Editing a minibinder against a Coemansia DNA repair methyltransferase

The starting design was a helical minibinder of 63 residues, which sat with its first helix across the target, methylated-DNA--protein-cysteine methyltransferase from Coemansia, and its second helix assisting. All structures and changes in binding described here were computed, not measured.

Target sequence: MTKITTTAKTSRHFSGTPRSAAHSRLYAKAVRPATIDDDVETTKHYPESLQERKLFASPRTHRPVTGFQYRVYDVCRQIPLGHYSTYKAIADHLGSGPRVVGNALSKNPFCPLPIPCHRVLTSDRYIGGFSGDTNSKIFFKKAKLEKEGLAFDDSGFLCESMQQSRFFGEFK

Starting binder: QMLSQDDLNFIRESIIEDVEKKKGGKKVTLEEFLAEAKDYGYSESDPNYQELKKLFLAYLAAQ

Co-folded model of the target and the binder:
């Protein structure tokens, strides 16, 4: 069972995590929307104080945004334009796990600004899901990142030349 | 490393939601919840696993 990693040999030097064959298969099966609707997004109001946060109810879920969600969003907010981070990097900063961080980002009612959840990729630098969808909505995520100066290959992975230079992981 | 109660509540809810989606909305059993917690990375020896189990049992009792 020793050779599953051969397809990621060169990529490992730049990203540290071999490319997932499952991610390549997901991307190959994803259905591109007929149009990429890159609407002009107004910056959403982000509750800053504890009191504002207690009163805010997400228009997406009709439920309060939890303290954990706000901690994830406060970290995600730090990712600068033209850069990206990973679910794992955010999780490591919070002492949490990448899957639960992904769940919090999938419910983000402050997307894409001021909480840029589209700037968060998987550890192997695959585009990943967007708004809880791993199919057609990933192309909206890709379009947003391309406008911000990032480039992806035909398999949905961030171009190798950018994986080190555009990574942001120094969260406060 | 022990997660906060707020974090654990979010995780419990996330696990329940994921299992419910797999079952088409049917009631989540303890066995299914715990299997999903392991898929989230919480082994049986992790104190967070035990706390997640406790929170799920409280959720069931409140049904």
């Amino acid at each position: 069972m020793t050779k599953i990693t051969t397809t990621a040999k060169t990529s490992r030097h730049f990203s540290g995590t071999p490319r997932s064959a499952a991610h390549s298969r997901l991307y190959a099966k994803a259905v591109r929307p007929a149009t990429i609707d890159d609407d002009v997004e107004t910056t959403k109001h982000y509750p800053e104080s504890l009191q504002e946060r207690k009163l805010f109810a997400s228009p997406r879920t009709h439920r309060p945004v939890t303290g954990f969600q706000y901690r994830v969003y406060d970290v995600c907010r730090q990712i600068p334009l033209g850069h990206y981070s990973t679910y794992k990097a955010i999780a490591d900063h919070l002492g949490s796990g990448p899957r639960v961080v992904g769940n919090a980002l999938s419910k983000n009612p402050f997307c894409p600004l001021p909480i840029p959840c589209h700037r968060v990729l998987t550890s192997d630098r695959y585009i990943g899901g967007f708004s809880g969808d791993t199919n057609s909505k990933i192309f909206f995520k890709k379009a947003k990142l391309e406008k911000e100066g990032l480039a992806f290959d035909d398999s949905g992975f961030l171009c190798e030349s950018m994986q080190q230079s555009r990574f942001f992981g120094e969260f406060k | 490393q022990m997660l906060s109660q707020d974090d654990l509540n979010f995780i419990r809810e996330s696990i329940i939601e994921d299992v419910e989606k797999k079952k088409g909305g049917k009631k989540v059993t303890l066995e299914e919840f715990l299997a999903e917690a392991k898929d989230y990375g919480y082994s049986e020896s992790d104190p967070n696993y035990q706390e997640l189990k406790k929170l799920f049992l409280a959720y069931l009792a409140a049904q």

On binder helix 1, Phe10 rested in a patch formed by target Phe68, Gln69, Val100, Asn103 and Ala104. Around it, the binder's acidic side chains paired with target Arg63, Arg71, Arg99 and Lys107, while Tyr40 on binder helix 2 leaned against target Arg99 and Val100. Each candidate was made from the best design so far, called the template.

1. The first candidate combined Leu3 to Gly, Phe10 to Trp and Tyr40 to Phe. Leu3 had grazed target Gly95 and Ser96, Phe10 had filled the central patch, and Tyr40 had hydrogen-bonded to target Asn103. The set was predicted to be very unfavorable for binding. No reliable pose emerged, so crowding by the larger tryptophan ring was only a possible cause.

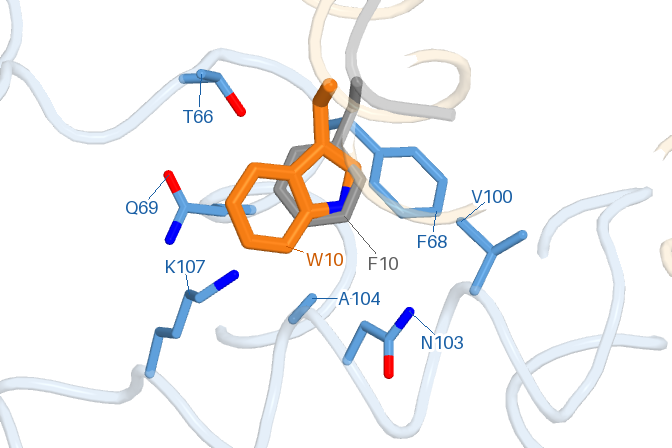
Phe10 to Trp, with the old side chain gray, the new one orange, and target residues including Phe68, Val100 and Asn103 blue. Throughout, dashed lines are the polar contacts of just the one model drawn; only those that persist from model to model count as bonds in the text.

2. Next came Gln1 to His, Glu36 to Arg and Tyr40 to Lys. Gln1 had brushed target Gly95, while Glu36 and Tyr40 had both engaged target Arg99. This variant was one to drop, with far worse predicted binding. It could not be placed with confidence, plausibly because the new positive charges repelled that arginine.

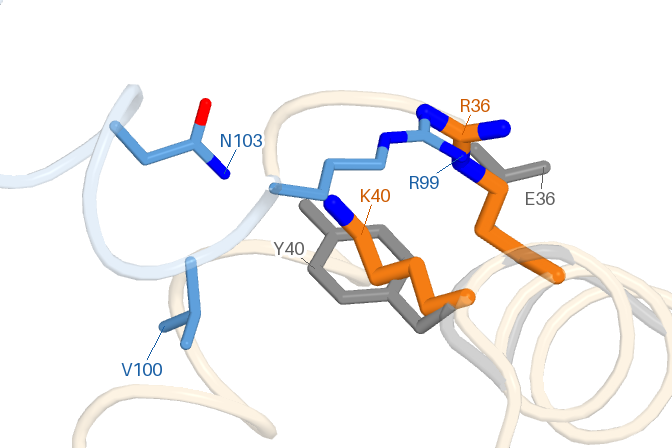
Tyr40 to Lys and Glu36 to Arg, overlaid on the template's pose beside target Arg99, Val100 and Asn103.

3. Glu13 to Pro, Ser14 to Ala and Asp18 to Glu changed residues that had met target Arg63, Asn103 and Arg99, respectively. With these edits, recognition of the target was expected to deteriorate sharply. The binding geometry was uncertain. Proline, which lacks a backbone amide hydrogen, may have disrupted helix 1.

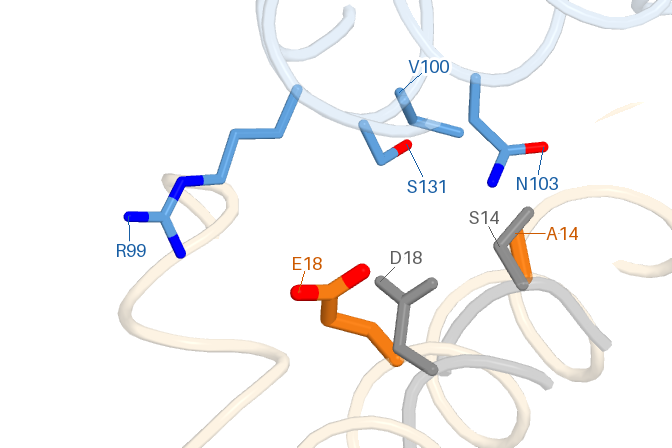
Asp18 to Glu and Ser14 to Ala near target Arg99, Val100 and Asn103.

4. Glu17 to Asp came with Glu36 to Met and Tyr40 to Asn. Glu17 had formed salt bridges with target Arg63 and Lys107, and the others had contacted target Arg99. Where these edits were made, modelled affinity fell steeply. No dependable pose was found, though losing both an acid and an aromatic ring probably weakened helix 2's hold.

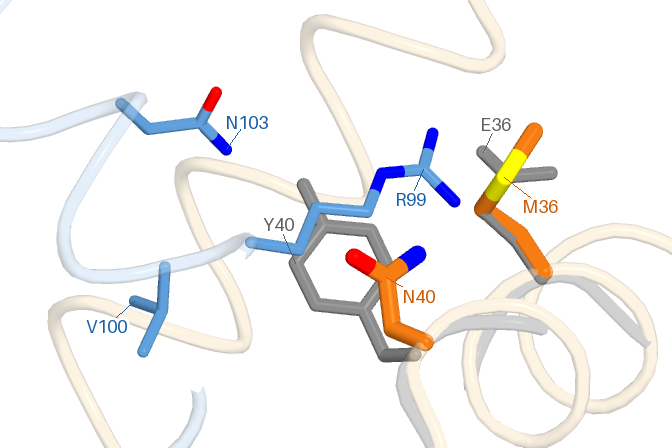
Tyr40 to Asn and Glu36 to Met, overlaid on the template's pose near target Arg99, Val100 and Asn103.

5. This candidate carried Asp6 to Met, Glu17 to Asp and Glu36 to Asp. Asp6 had hydrogen-bonded to the backbone of target Gly67 and Phe68 and paired with target Arg71, and both glutamates had made salt bridges. Per the model, the edits probably lowered affinity greatly. The pose was unresolved, but methionine could not supply those polar bonds, and the shorter acids may have lacked reach.

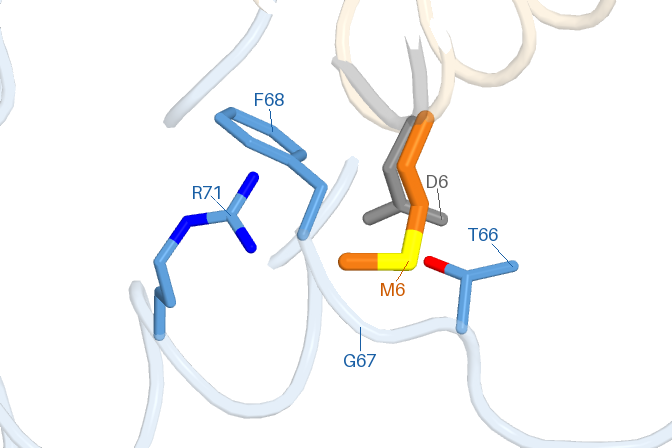
Asp6 to Met, overlaid on the template's pose beside target Gly67, Phe68 and Arg71.

6. Leu3 to Val and Glu17 to Lys altered a light contact with target Gly95 and Ser96 and the acid between target Arg63 and Lys107. The variant's predicted affinity sank far below the template's. No convincing complex formed. Putting a lysine between positive side chains seemed the likelier cause.

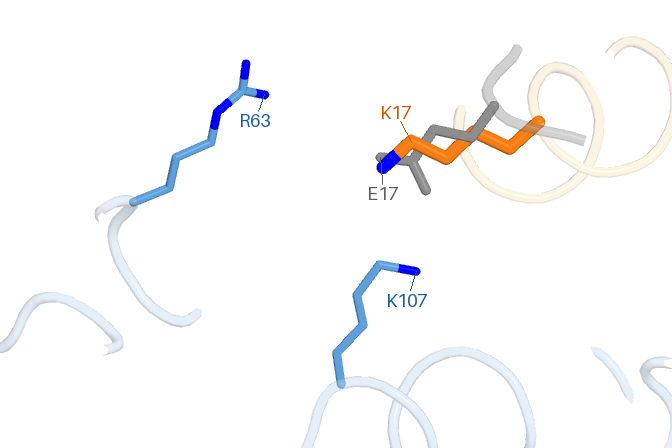
Glu17 to Lys with target Arg63 and Lys107.

7. Phe10 to Asn, Asp18 to Asn and Glu36 to Lys replaced the central ring and the acids paired with target Arg99. The combination was computed to be strongly unfavorable for binding. It gave no trustworthy pose, perhaps because nonpolar packing and charge pairing were removed together.

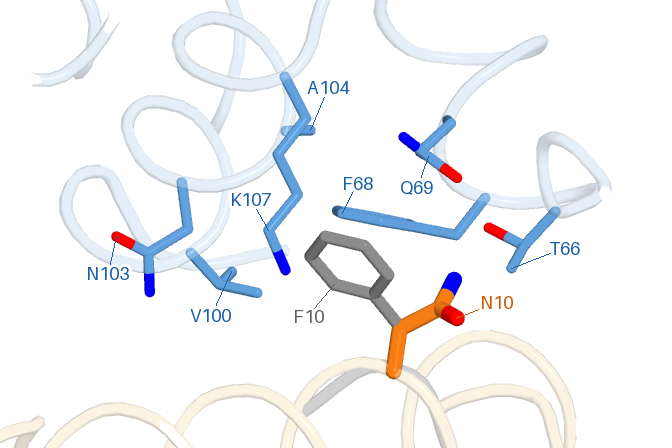
Phe10 to Asn, overlaid on the template's pose among target Phe68, Gln69, Val100 and Asn103.

8. Ile11 to Ala, Tyr40 to Phe and Lys54 to Arg were tried together. Ile11 had touched target Val100, Tyr40 had met target Arg99, Val100 and Asn103, and Lys54, on binder helix 3, had no lasting contact. This variant was a keeper, predicted to bind far better, and it became the template. Phe40 kept the packing without the hydrogen bond to target Asn103, Ala11 only grazed target Val100, and Arg54 stayed out of the interface. Binder Phe10 now also reached target Lys107, which was left as Glu17's salt-bridge partner. Trimming bulk around target Val100 may have let the binder seat better, but no edit could be credited alone.

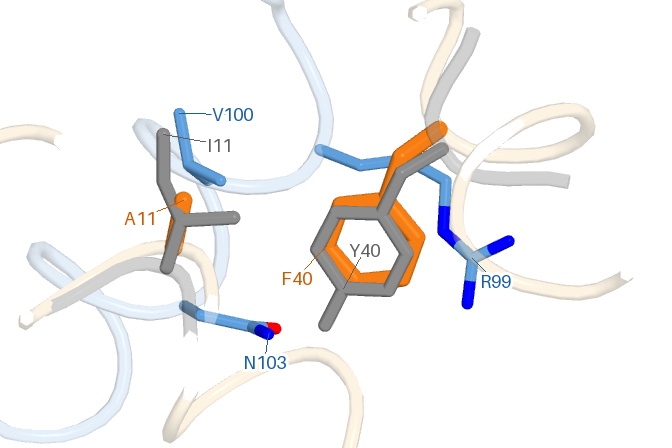
Tyr40 to Phe and Ile11 to Ala beside target Arg99, Val100 and Asn103.

9. Asp7 to Val and Asp18 to Lys changed the acids paired with target Arg71 and Arg99, respectively. With both made, recognition was predicted to deteriorate badly. Val7 kept Asp7's contact with target Phe68 but lost the salt bridge, and Lys18 put a positive charge near target Arg99. Poorer charge matching was the likely explanation.

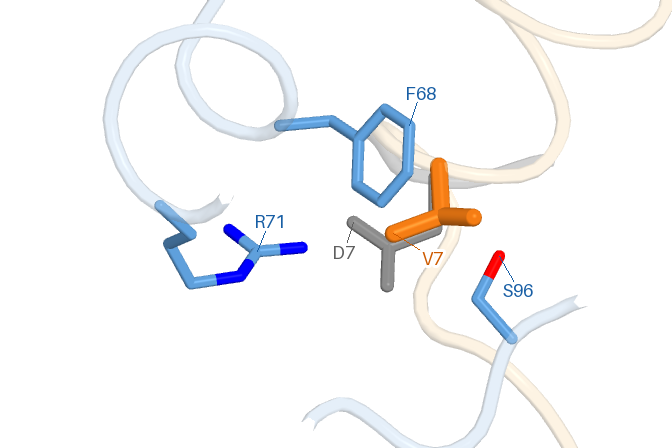
Asp7 to Val with target Phe68, Arg71 and Ser96.

10. Asp7 to Asn was paired with Phe40 to Trp. Asp7 had contacted target Phe68 and Arg71, and Phe40 had lain against target Arg99 and Val100. Here the binder's computed affinity slipped a long way. Trp40 kept the same partners, while Asn7 traded the salt bridge for a hydrogen bond to target Ser96. Binder Asp18 also lost its bridge to target Arg99, so missing charge pairs probably mattered more than ring size.

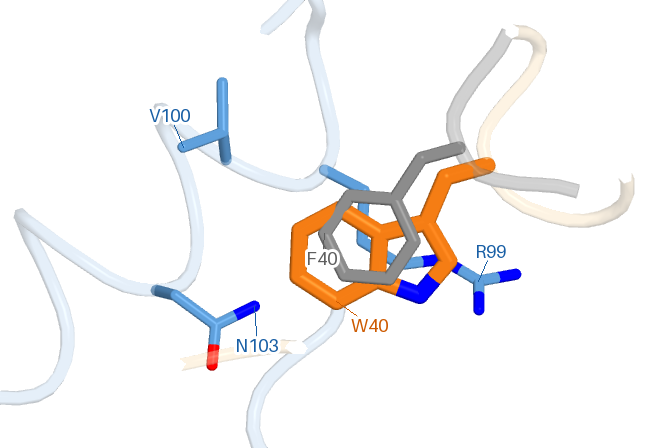
Phe40 to Trp against target Arg99, Val100 and Asn103.

11. Asp7 to Arg, Glu13 to Lys and Glu17 to Pro replaced partners of target Arg71, Arg63 and Lys107, in that order. According to the model, this probably cut affinity severely. No pose was reliable. Charge reversals facing a basic surface and a proline within the helix could each have contributed.

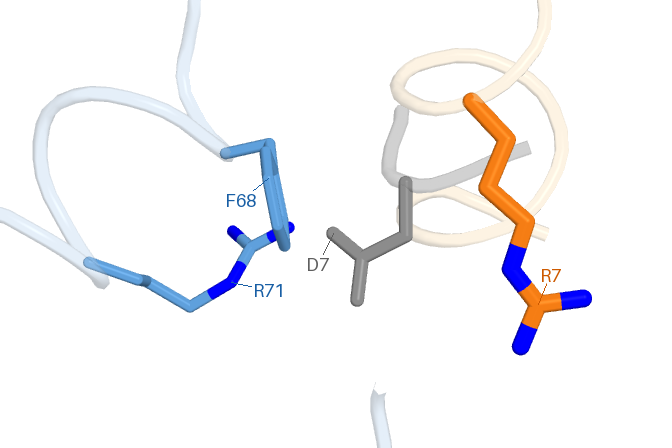
Asp7 to Arg, overlaid on the template's pose near target Phe68 and Arg71.

12. Phe10 to Ser and Glu13 to Asp edited the ring in the central patch and the acid paired with target Arg63. The variant's expected affinity fell far beneath the template's. Its placement was uncertain, but a small polar serine presumably could not cover the surface that the ring had buried.

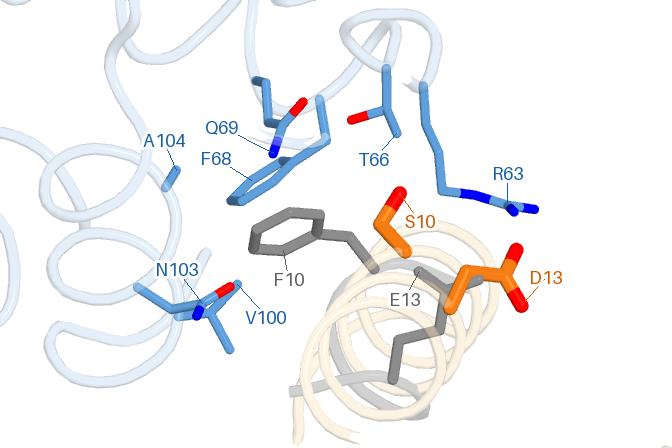
Phe10 to Ser and Glu13 to Asp with target Arg63, Phe68, Val100 and Asn103.

13. Ser4 to Val accompanied Phe10 to Tyr. Ser4 had skimmed target Arg71, and Phe10 had occupied the central patch. The pair was predicted to be highly unfavorable for binding. Val4 remained marginal. Tyr10 kept most of the packing, lost target Lys107, reached target Thr66 and hydrogen-bonded to target Asn103, while binder Asp6 stopped packing against target Gly67. These contacts did not readily explain so large a loss, although accommodating the hydroxyl may have been costly.

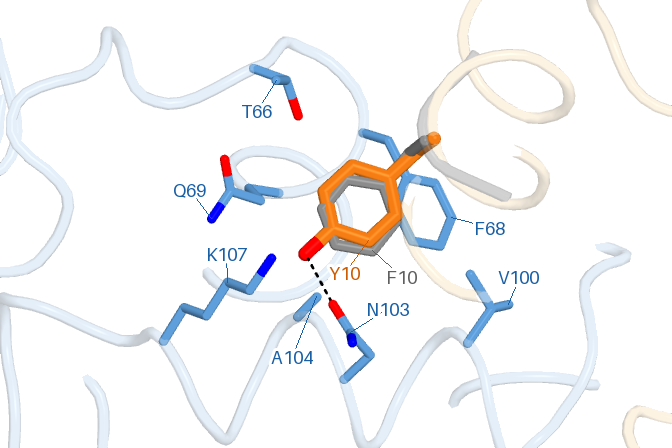
Phe10 to Tyr among target Thr66, Phe68, Val100, Asn103 and Lys107.

14. Phe10 to Ala, Glu13 to Asp and Asp18 to Glu altered the central ring and partners of target Arg63 and Arg99. This variant was a drop, modelled as binding much worse. Ala10 touched only target Phe68 and Asp13 made no stable contact, whereas Glu18 kept its salt bridge. The vacated patch and the shortened acid were the likely causes.

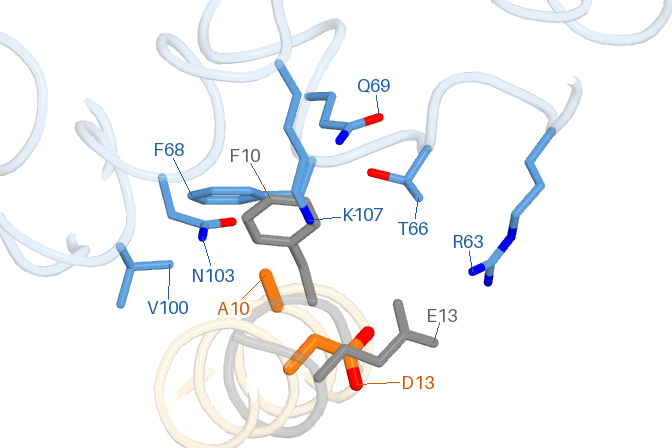
Phe10 to Ala and Glu13 to Asp near target Arg63, Phe68 and Val100.

15. Asp6 to Asn and Asp7 to Pro changed the acids at target Arg71, of which Asp6 had also bonded to the target backbone. Given these edits, recognition was expected to deteriorate greatly. The binder shifted, Asn6 held no steady contact, and Pro7 retained only target Phe68. New contacts, including a backbone hydrogen bond between binder Ser4 and target Phe68, apparently could not replace the acidic anchor.

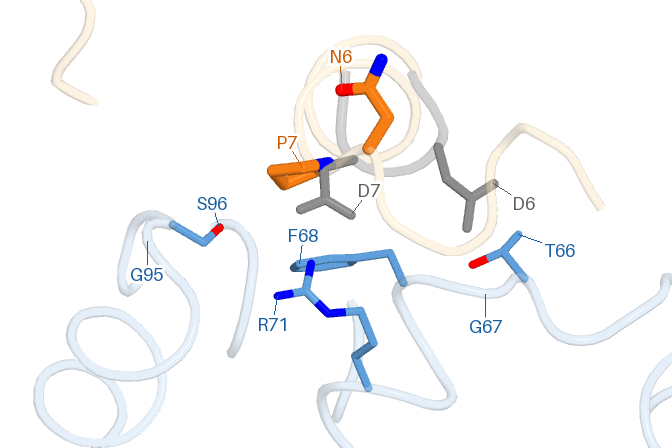
Asp7 to Pro and Asp6 to Asn beside target Gly67, Phe68 and Arg71.

16. Asp7 to Met, Phe10 to Thr and Ser14 to Glu replaced residues that had met target Arg71, the central patch and target Asn103, respectively. Where they were made, predicted affinity plunged. There was no credible pose to inspect, but loss of the ring and of the acid at position 7 were both reasonable suspects.

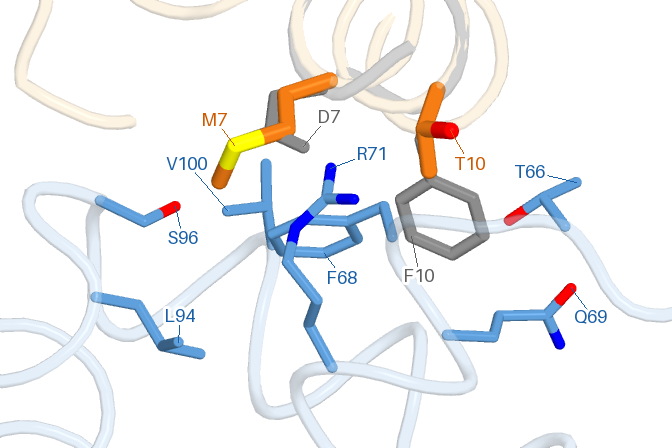
Phe10 to Thr and Asp7 to Met, overlaid on the template's pose near target Phe68, Arg71 and Val100.

17. Glu36 to Ser and Phe40 to Trp both lay on helix 2, where Glu36 had paired with target Arg99 and Phe40 had covered target Arg99 and Val100. Per the model, the edits probably left affinity about the same, and the template was retained. Ser36 lost the contact, while Trp40 preserved the packing. That salt bridge may have been dispensable, or the larger ring may have offset its loss.

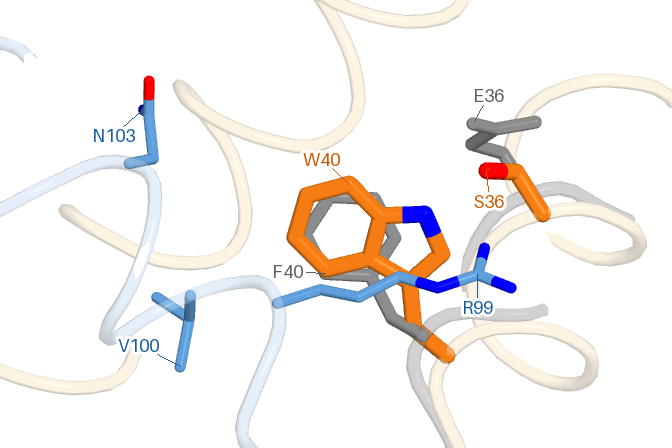
Phe40 to Trp and Glu36 to Ser with target Arg99, Val100 and Asn103.

18. Ser4 to Leu, Asp7 to Arg and Asp18 to Asn came together. Ser4 had brushed target Arg71, and the acids had paired with target Arg71 and Arg99. The variant's computed affinity sank far below the template's. Arg7 lay against target Phe68, Gly95 and Ser96 and bonded to the Gly95 backbone, Leu4 lost contact, and Asn18 scarcely reached target Arg99. Binder Asp6 also lost its hydrogen bond to target Phe68. The forfeited polar interactions probably outweighed the new contacts.

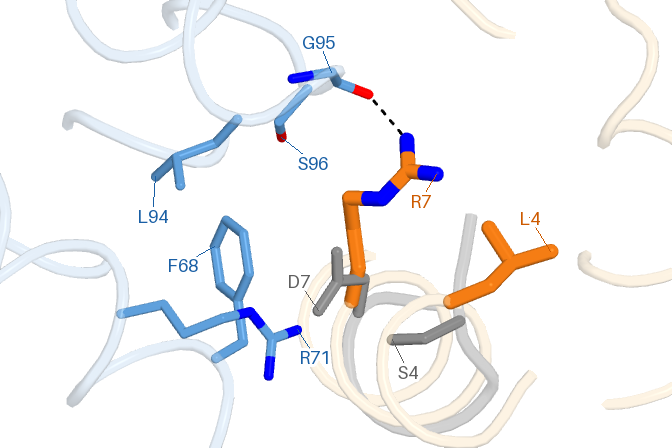
Asp7 to Arg and Ser4 to Leu near target Phe68, Arg71, Gly95 and Ser96.

19. Leu3 to Gln was combined with Gln5 to Leu. Leu3 had lightly touched target Gly95, and Gln5 had no regular partner on the target. The pair was predicted to be favorable for binding and was carried forward. Gln3 hydrogen-bonded to the backbone of target Gly95, binder Ala11 settled against target Val100, and Leu5 stayed clear of the interface. The new hydrogen bond was a plausible reason, though leucine's preference for helices may also have helped.

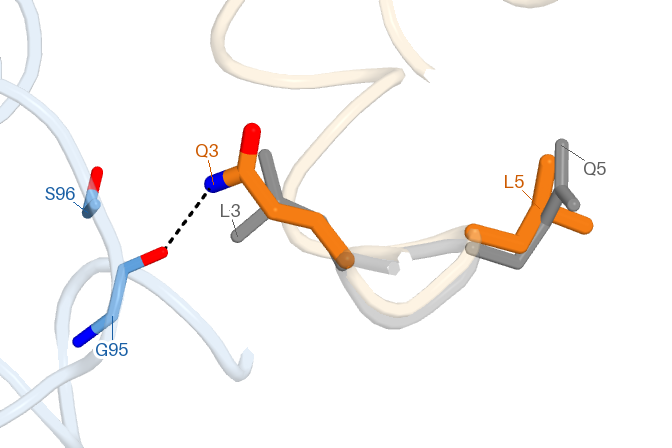
Leu3 to Gln and Gln5 to Leu with target Gly95 and Ser96.

Candidate 19 was the best design overall, with a confidently modelled interface and far better predicted binding than the start. It carried Leu3 to Gln, Gln5 to Leu, Ile11 to Ala, Tyr40 to Phe and Lys54 to Arg.

Final binder: QMQSLDDLNFARESIIEDVEKKKGGKKVTLEEFLAEAKDFGYSESDPNYQELKRLFLAYLAAQ

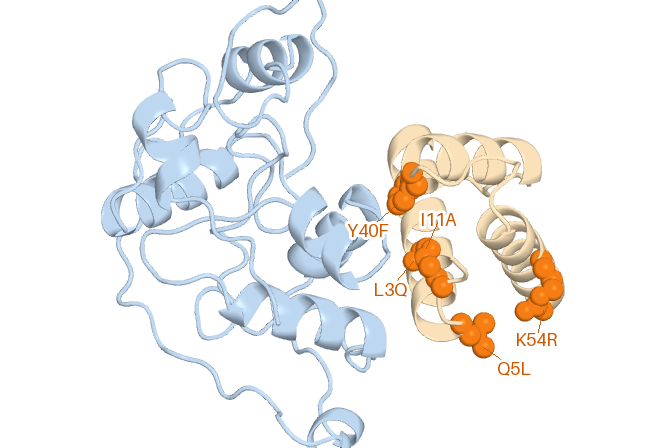
The whole final complex, with the target pale blue, the binder pale orange and the side chains that differ from the start as orange spheres.

For this target, the predictions favored an aromatic center surrounded by acids. Binder position 10 suited phenylalanine, packed among target Phe68, Val100 and their neighbors. Every candidate replacing it fared much worse, though each carried other edits too. Around it, the favored binder had Asp6 and Asp7 at target Arg71, with Asp6 also bonding to the target backbone, Glu13 at target Arg63, Glu17 at target Lys107 and Asp18 at target Arg99. Binder Glu36 looked more negotiable.

The predictions also favored a combination of small Ala11 and aromatic Phe40 over target Val100, with Ser14 hydrogen-bonding to target Asn103 and Gln3 to the backbone of target Gly95. They argued against neutralizing or reversing the interface acids of helix 1, putting proline in that helix, or changing the size or polarity of the central ring.